The target was an ABM domain-containing protein with the sequence: MIIIEGTVRVPPERIEAARPAMETMIRASRAEDGCLDYAYSLDVLDPGLVRVTERWESREALKAHFDTPHMAAWRAEFAGLGITDRSLRLYESEPEPI

Its binding site, a mostly helical surface bordered by loops, was engaged by a nanobody (VHH) with the starting sequence: EVQLVESGGGLVQPGGSLTLSCAASGSISSILVAAWYRQAPGKKRELVAGIFSSGTTFYADSVKGRFTISRDNAKNSVYLQMNSLRAEDTAVYYCAVLLNKKRGKFHWGQGTLVTVSS

Predicted structure:
Amino acid sequence: MIIIEGTVRVPPERIEAARPAMETMIRASRAEDGCLDYAYSLDVLDPGLVRVTERWESREALKAHFDTPHMAAWRAEFAGLGITDRSLRLYESEPEPI
Amino acid sequence: EVQLVESGGGLVQPGGSLTLSCAASGSISSILVAAWYRQAPGKKRELVAGIFSSGTTFYADSVKGRFTISRDNAKNSVYLQMNSLRAEDTAVYYCAVLLNKKRGKFHWGQGTLVTVSS
Repeated sequence: MIIIEGTVRVPPERIEAARPAMETMIRASRAEDGCLDYAYSLDVLDPGLVRVTERWESREALKAHFDTPHMAAWRAEFAGLGITDRSLRLYESEPEPI
Repeated sequence: EVQLVESGGGLVQPGGSLTLSCAASGSISSILVAAWYRQAPGKKRELVAGIFSSGTTFYADSVKGRFTISRDNAKNSVYLQMNSLRAEDTAVYYCAVLLNKKRGKFHWGQGTLVTVSS
């Protein structure tokens, strides 16, 4: 299982303006083959911090995701929405029940 | 099974126009994302334009202001209007769609050749 986690920064006053682009990216990504989870979450203590969580079946699925039209559209929104400080990491691990 | 058929390619002079069409057939759920890609000889395939189910569109910088993507949901069809064509637009153009279903893959057409030459 491939896990992507990290953060991006969006000016707090632009979060609502960014929402349609975020929804588009999330909905399209969740429909991809090999996408197990895809979410953007607002940090309750830091109003400009958006946490990113993705889970993919394989590196091949993730590589295909990077070349999608919705990824290109999302990246194109960054300057207009003030999205900065994108910091994501990849982990390869298997889940264990707690 | 889903099939995509592109049409509308051909030979055109610089400054001319073409409209590419992509018709989806088979077991079609709604189209969530549709896009046009192109591949010139000796180059990697590149994204040209895309359109979401919401109607939001996006374009590569090299084609902004010259190309327009649109869709007709009733016909399961996607279009690319190409204006002010340049020699560097010469490529095989591919339609790609992601259907609104779980575990979907992008479906690709066979491609249609656009040649921009005097």

Residues were numbered sequentially along each chain, not by an antibody scheme. All structures and effects on binding were computed, not measured, and reflected how a structure prediction model rated each interface.

The starting design was the first reference, to be replaced whenever a mutant scored above it. Its Val33, Ala35, Tyr37, Leu47, Phe52 and Phe106 surrounded target Pro69, while its CDR3 ran alongside target Ala31 and Asp33.

The L32Y/F52S/R103F mutant scored below the reference. Binder Leu32 had rested on target Ala28, Phe52 had covered target Thr24, Pro69, His70 and Ala73, and Arg103 had formed a salt bridge with target Glu57. Losing the ring or the charge may have mattered, but the mutant could not be placed reliably.

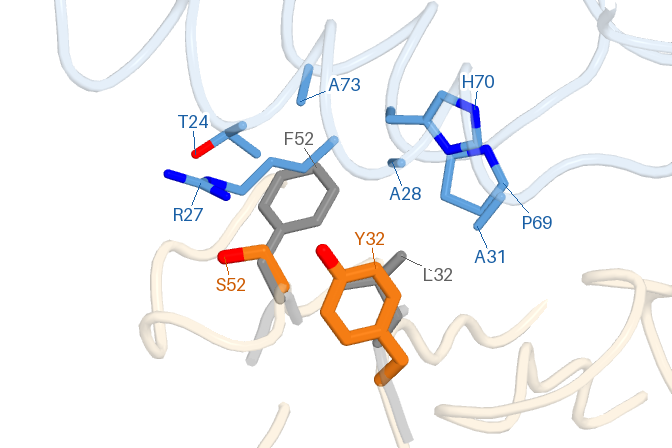
L32Y and F52S are overlaid on the reference pose near target Ala28, Pro69 and His70, with old side chains gray, new ones orange and target residues blue. Only one of the repeated predictions is pictured each time, with dashes for its possible hydrogen bonds; the text goes by what most predictions agree on, which may be fewer bonds.

S54T/L99K/G104F was predicted to bind much more weakly. Binder Ser54 and Leu99 had only grazed the target, whereas Gly104 had made backbone-to-backbone hydrogen bonds with target Ala31 and Asp33. No dependable pose emerged, though a bulky ring plausibly obstructed this close approach of the chains.

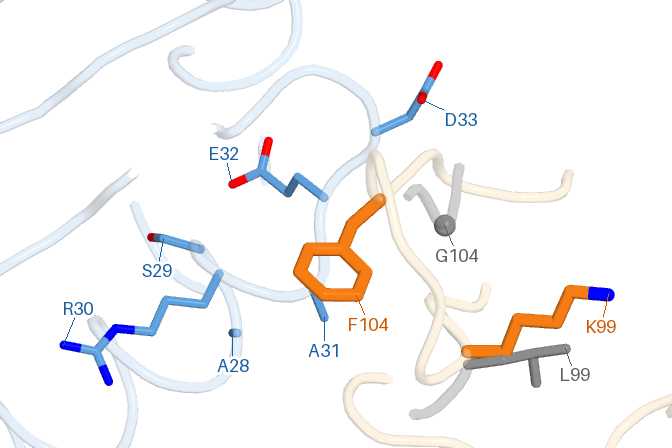
G104F and L99K are superimposed on the reference pose beside target Ala31, Glu32 and Asp33.

V33Y/F58R/G104A scored far below the reference. It enlarged binder Val33 against target Pro69, put a charge where Phe58 had met target Ala72 and Ala73, and added a methyl group to the hydrogen-bonded Gly104. The binding mode became uncertain, and the effects could not be separated.

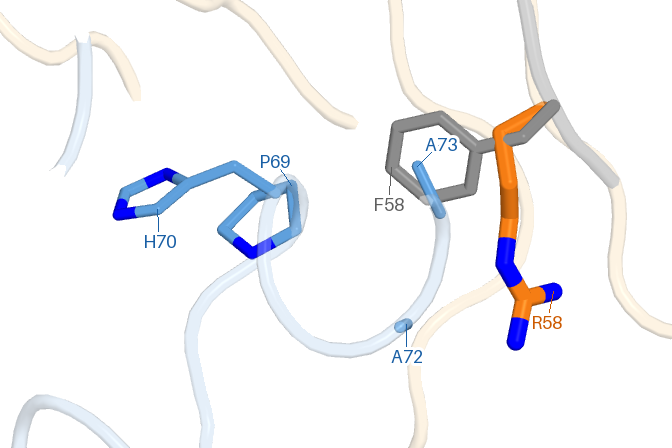
F58R is shown on the reference pose near target Ala72 and Ala73.

With R103K, the score was essentially unchanged, and the reference was retained. The binder's lysine traded the salt bridge to target Glu57 for hydrogen bonding to the backbone of target Arg30 and Cys35, suggesting that one polar interaction compensated for the other.

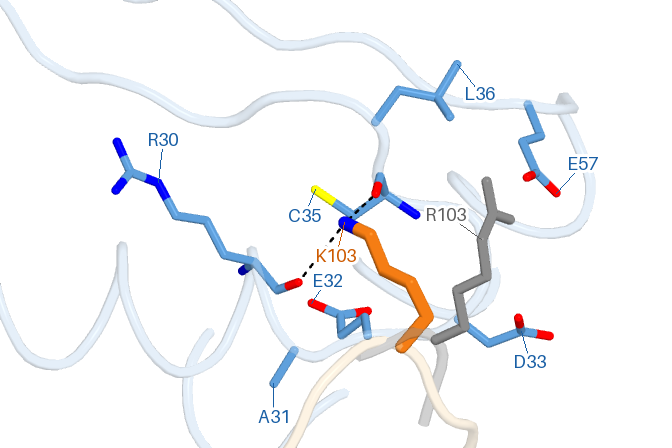
R103K appears with target Arg30, Cys35 and Glu57.

Much weaker binding was predicted for K101I/R103N/G104H. Binder Lys101 had been marginal, but Arg103 and Gly104 had held target Glu57 and the Ala31–Asp33 backbone, respectively. Lost charge and crowding by histidine were both possible causes, with no reliable pose to distinguish them.

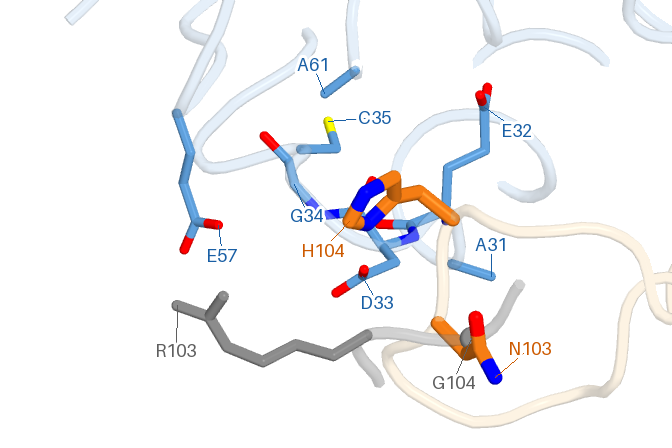
G104H and R103N are overlaid on the reference pose near target Ala31, Asp33 and Glu57.

The single mutant F106S scored below the reference. Binder Phe106 had lain against target Thr68, Pro69 and His70, a surface that a small polar serine probably could not cover. The mutant's position on the target was unresolved.

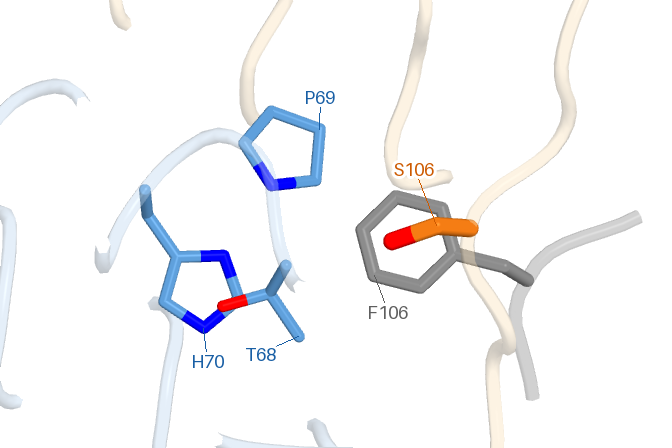
F106S is shown beside target Thr68, Pro69 and His70.

T56R/F58W scored far above the reference and replaced it. Binder Thr56 had lacked a stable partner, whereas Arg56 lay against target Ala21 and formed a salt bridge with Glu77. Binder Trp58 kept an aromatic face on target Ala72 and Ala73. Elsewhere, binder Val33 gained contact with target His70, and binder Tyr37 lost its hydrogen bond to the target's Asp67 backbone. The new charge pair was a plausible source of the gain, although neither mutation was tested alone.

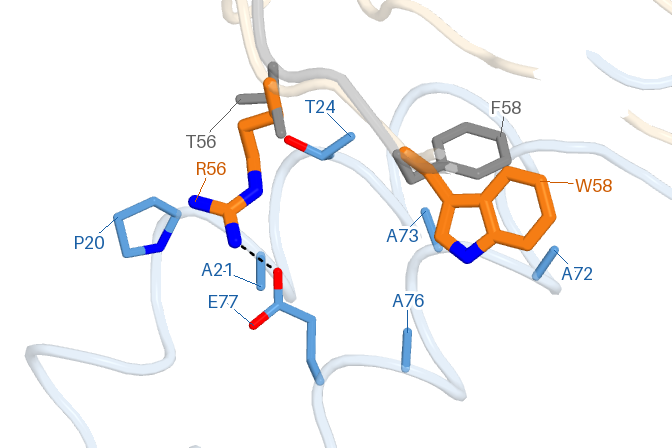
T56R and F58W are drawn with target Ala21, Ala72, Ala73 and Glu77.

On this background, V33Y was predicted to bind far more weakly. Binder Val33 had fitted against target Pro69 and His70, and the mutant yielded no trustworthy pose. The space was probably too confined for tyrosine.

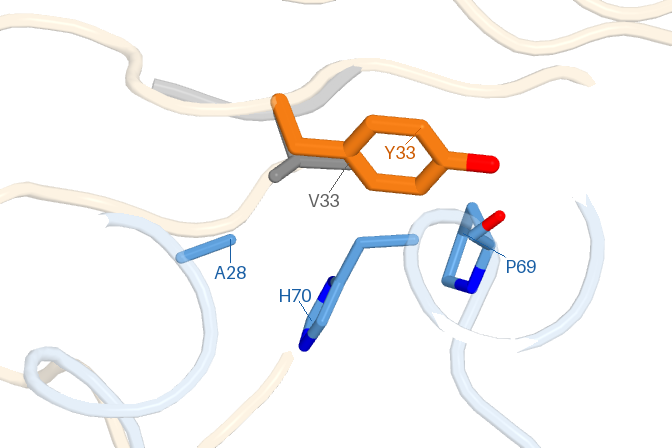
V33Y is superimposed on the reference pose near target Pro69 and His70.

L32V/W58Q scored far below the reference. Binder Val32 settled on target Ala28, which leucine had only brushed in this reference, but Gln58 kept target Ala73 while losing Ala72. Binder Val33 also left target His70. A flexible polar amide likely covered the helix's alanine methyl groups less well than a ring.

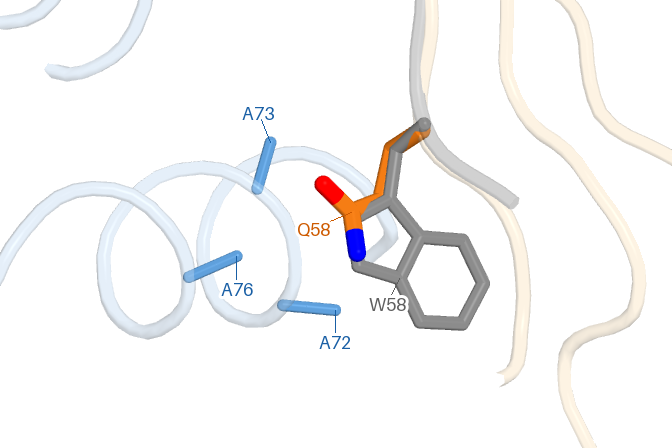
W58Q appears beside target Ala72, Ala73 and Ala76.

For A35H/W58Y, predicted binding was much weaker. Binder Ala35 had sat against target Pro69, and Trp58 against target Ala72 and Ala73. Tyrosine preserved aromatic character, so crowding of the proline by histidine seemed the likelier cause, but the complex could not be modelled with confidence.

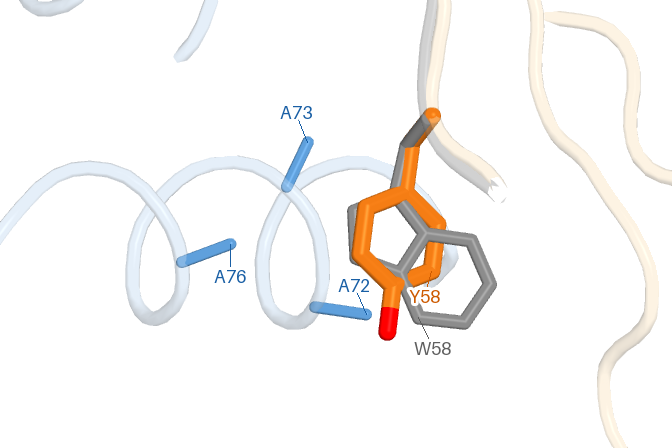
W58Y is overlaid on the reference pose near target Ala72, Ala73 and Ala76.

The F52M/K101W/R103K mutant scored far below the reference. Binder Met52 retained target Pro69, His70 and Ala73 but lost Thr24, and Trp101 only skimmed target Arg27. Binder Lys103 found no lasting replacement for the salt bridge to target Glu57, and Lys105 left target Asp33. Since R103K alone had been neutral earlier, the other mutations or their combination were probably responsible.

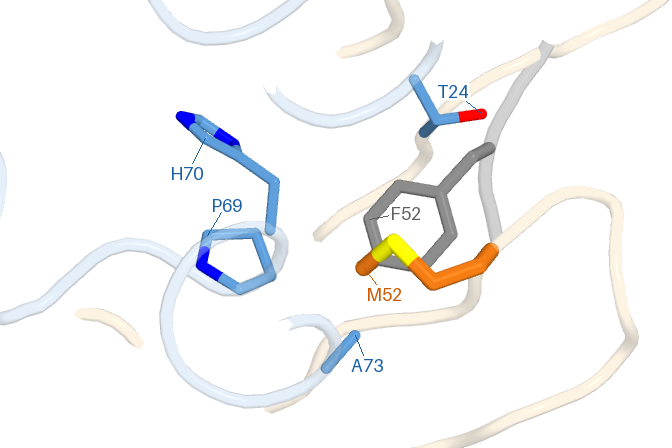
F52M is shown with target Thr24, Pro69, His70 and Ala73.

L98V was predicted to bind much more weakly. Binder Leu98 had lightly touched target Ala28, Ala31, Glu32 and His70. Valine packed against Ala31, but the nanobody shifted, separating its Val33 from target His70 and its Arg56 from target Ala21, and breaking its Ser54 hydrogen bond to target Thr24. The longer leucine may have acted as a spacer that set the binder's orientation.

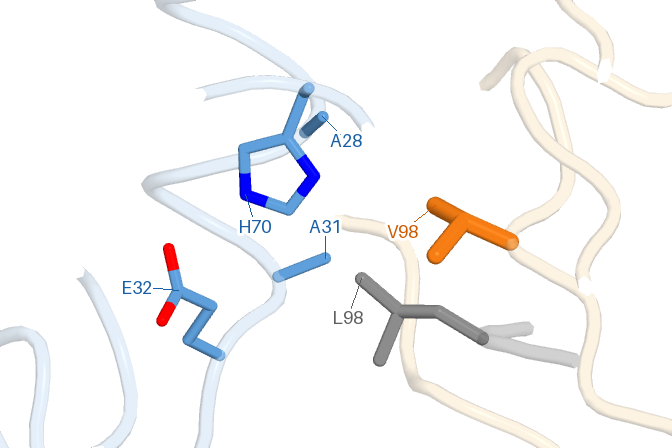
L98V is drawn among target Ala28, Ala31, Glu32 and His70.

R56Y/G104H scored far below the reference. Binder Tyr56 lay on target Ala73 and Glu77 without a salt bridge, while His104 kept the backbone bond to target Ala31 but not to Asp33. Binder Val33, Tyr37 and Ser54 also lost contacts, suggesting that the disturbance spread across the interface.

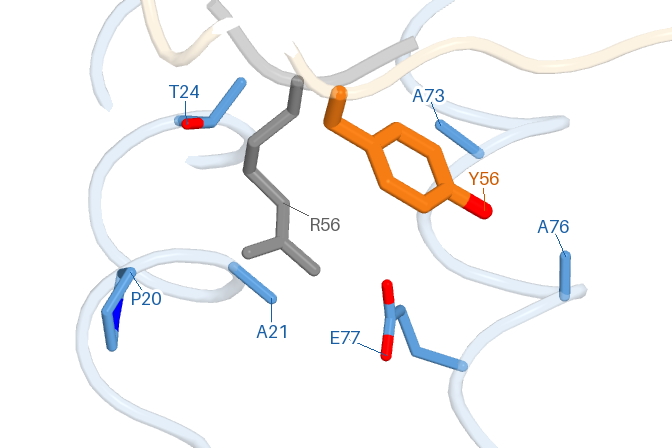
R56Y appears with target Ala21, Ala73 and Glu77.

W58Y/K102P/G104S was predicted to bind more tightly and became the reference. Binder Tyr58 reached target Ala76 as well as Ala72 and Ala73, Pro102 remained peripheral, and Ser104 preserved the backbone bonds to target Ala31 and Asp33. Binder Arg103 gained a backbone bond to target Ala31 and packing against Asp33, although binder Val33 lost target His70. Broader helix coverage or a proline-stiffened CDR3 could each have helped. Glycine was evidently not essential at position 104.

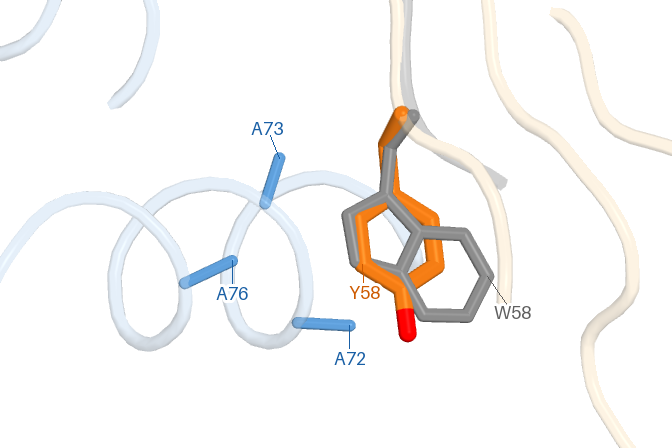
W58Y is shown against target Ala72, Ala73 and Ala76.

R56S/S104A/F106Y scored far below this reference. Binder Ser56 hydrogen-bonded to the backbone of target Pro20 but gave up the Glu77 salt bridge, and Ala104 lost the backbone pairing. Binder Tyr106 hydrogen-bonded to target His70 but left Thr68, while binder Val33, Ala35 and Phe52 all withdrew from target Pro69. The new hydrogen bonds apparently did not offset these losses.

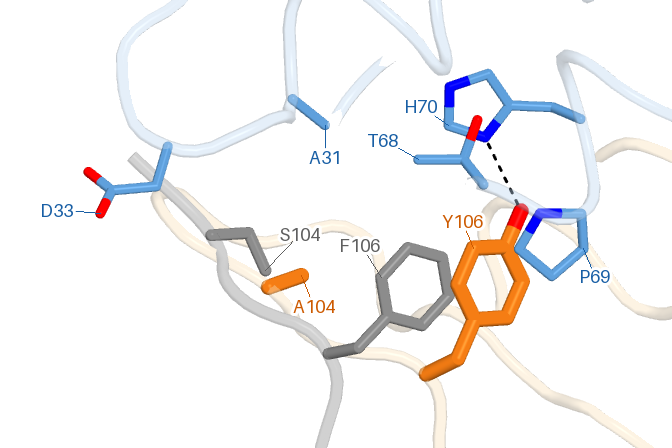
F106Y and S104A are drawn with target Ala31, Asp33, Thr68, Pro69 and His70.

Tighter binding was predicted for G50A, which was carried forward. Binder Gly50 had made no persistent contact, and alanine just reached target Pro69. Its methyl group may have filled a small gap or steadied the backbone, but so light a contact did not fully explain the gain.

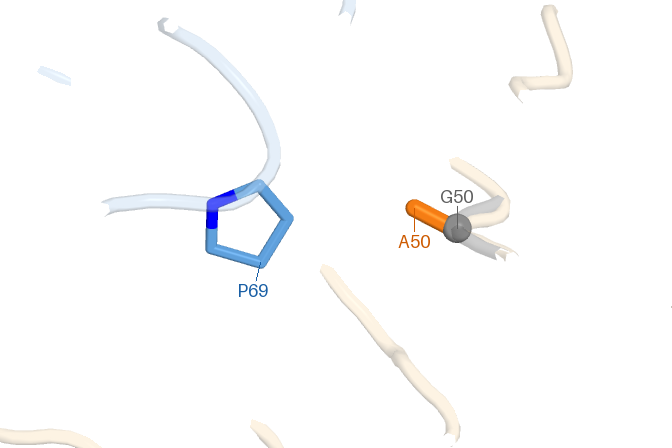
G50A appears beside target Pro69.

F106T scored far below the updated reference. Binder Thr106 kept none of the ring's packing against target Thr68, Pro69 and His70. Binder Tyr37 also lost target Pro69, and Arg103 lost its backbone bond to target Ala31 and its packing against Asp33. As with serine, a small polar residue seemed unable to replace phenylalanine.

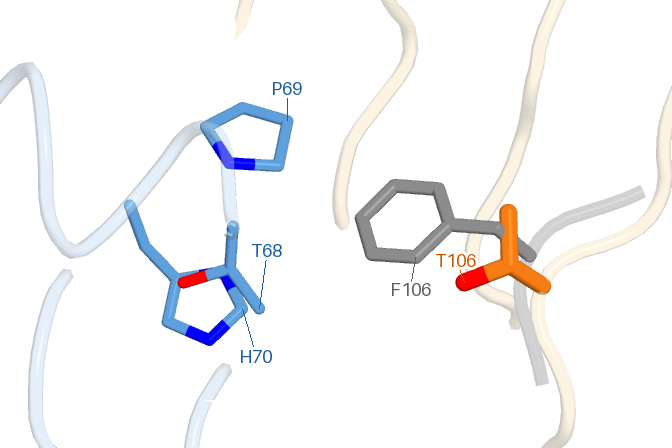
F106T is shown near target Thr68, Pro69 and His70.

The best design overall carried G50A/T56R/F58Y/K102P/G104S, scored far above the start and had a confidently predicted interface. Its sequence was: EVQLVESGGGLVQPGGSLTLSCAASGSISSILVAAWYRQAPGKKRELVAAIFSSGRTYYADSVKGRFTISRDNAKNSVYLQMNSLRAEDTAVYYCAVLLNKPRSKFHWGQGTLVTVSS

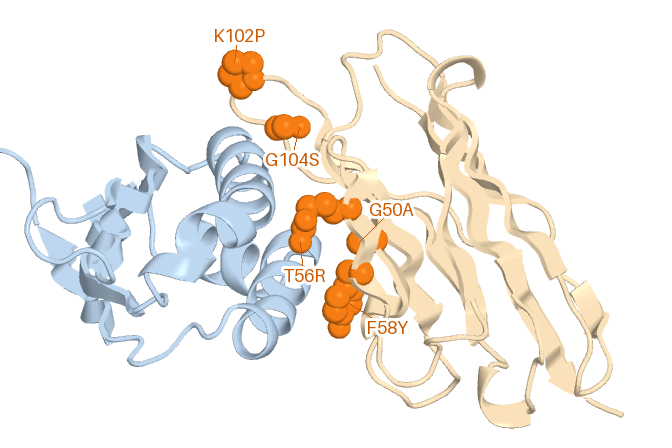
The final complex is shown with the target pale blue, the binder pale orange and side chains that differ from the start as orange spheres.

Taken together, the predictions favored a snug, largely hydrophobic enclosure for target Pro69, with compact binder residues at 33, 35 and 50 alongside Tyr37, Leu47, Phe52 and Phe106. Around it, they favored binder Arg56 opposite target Glu77, an aromatic residue at 58 over the target's helical alanines, and leucine at 98. In CDR3, they favored a positive side chain at 103 and glycine or serine at 104 for backbone pairing with target Ala31 and Asp33. Single mutants argued most directly against tyrosine at 33, valine at 98 and small polar residues at 106. The case against bulk at 35 or 104, losing the ring at 52 or 58, or removing the charge at 56 rested on combined mutations and was less certain.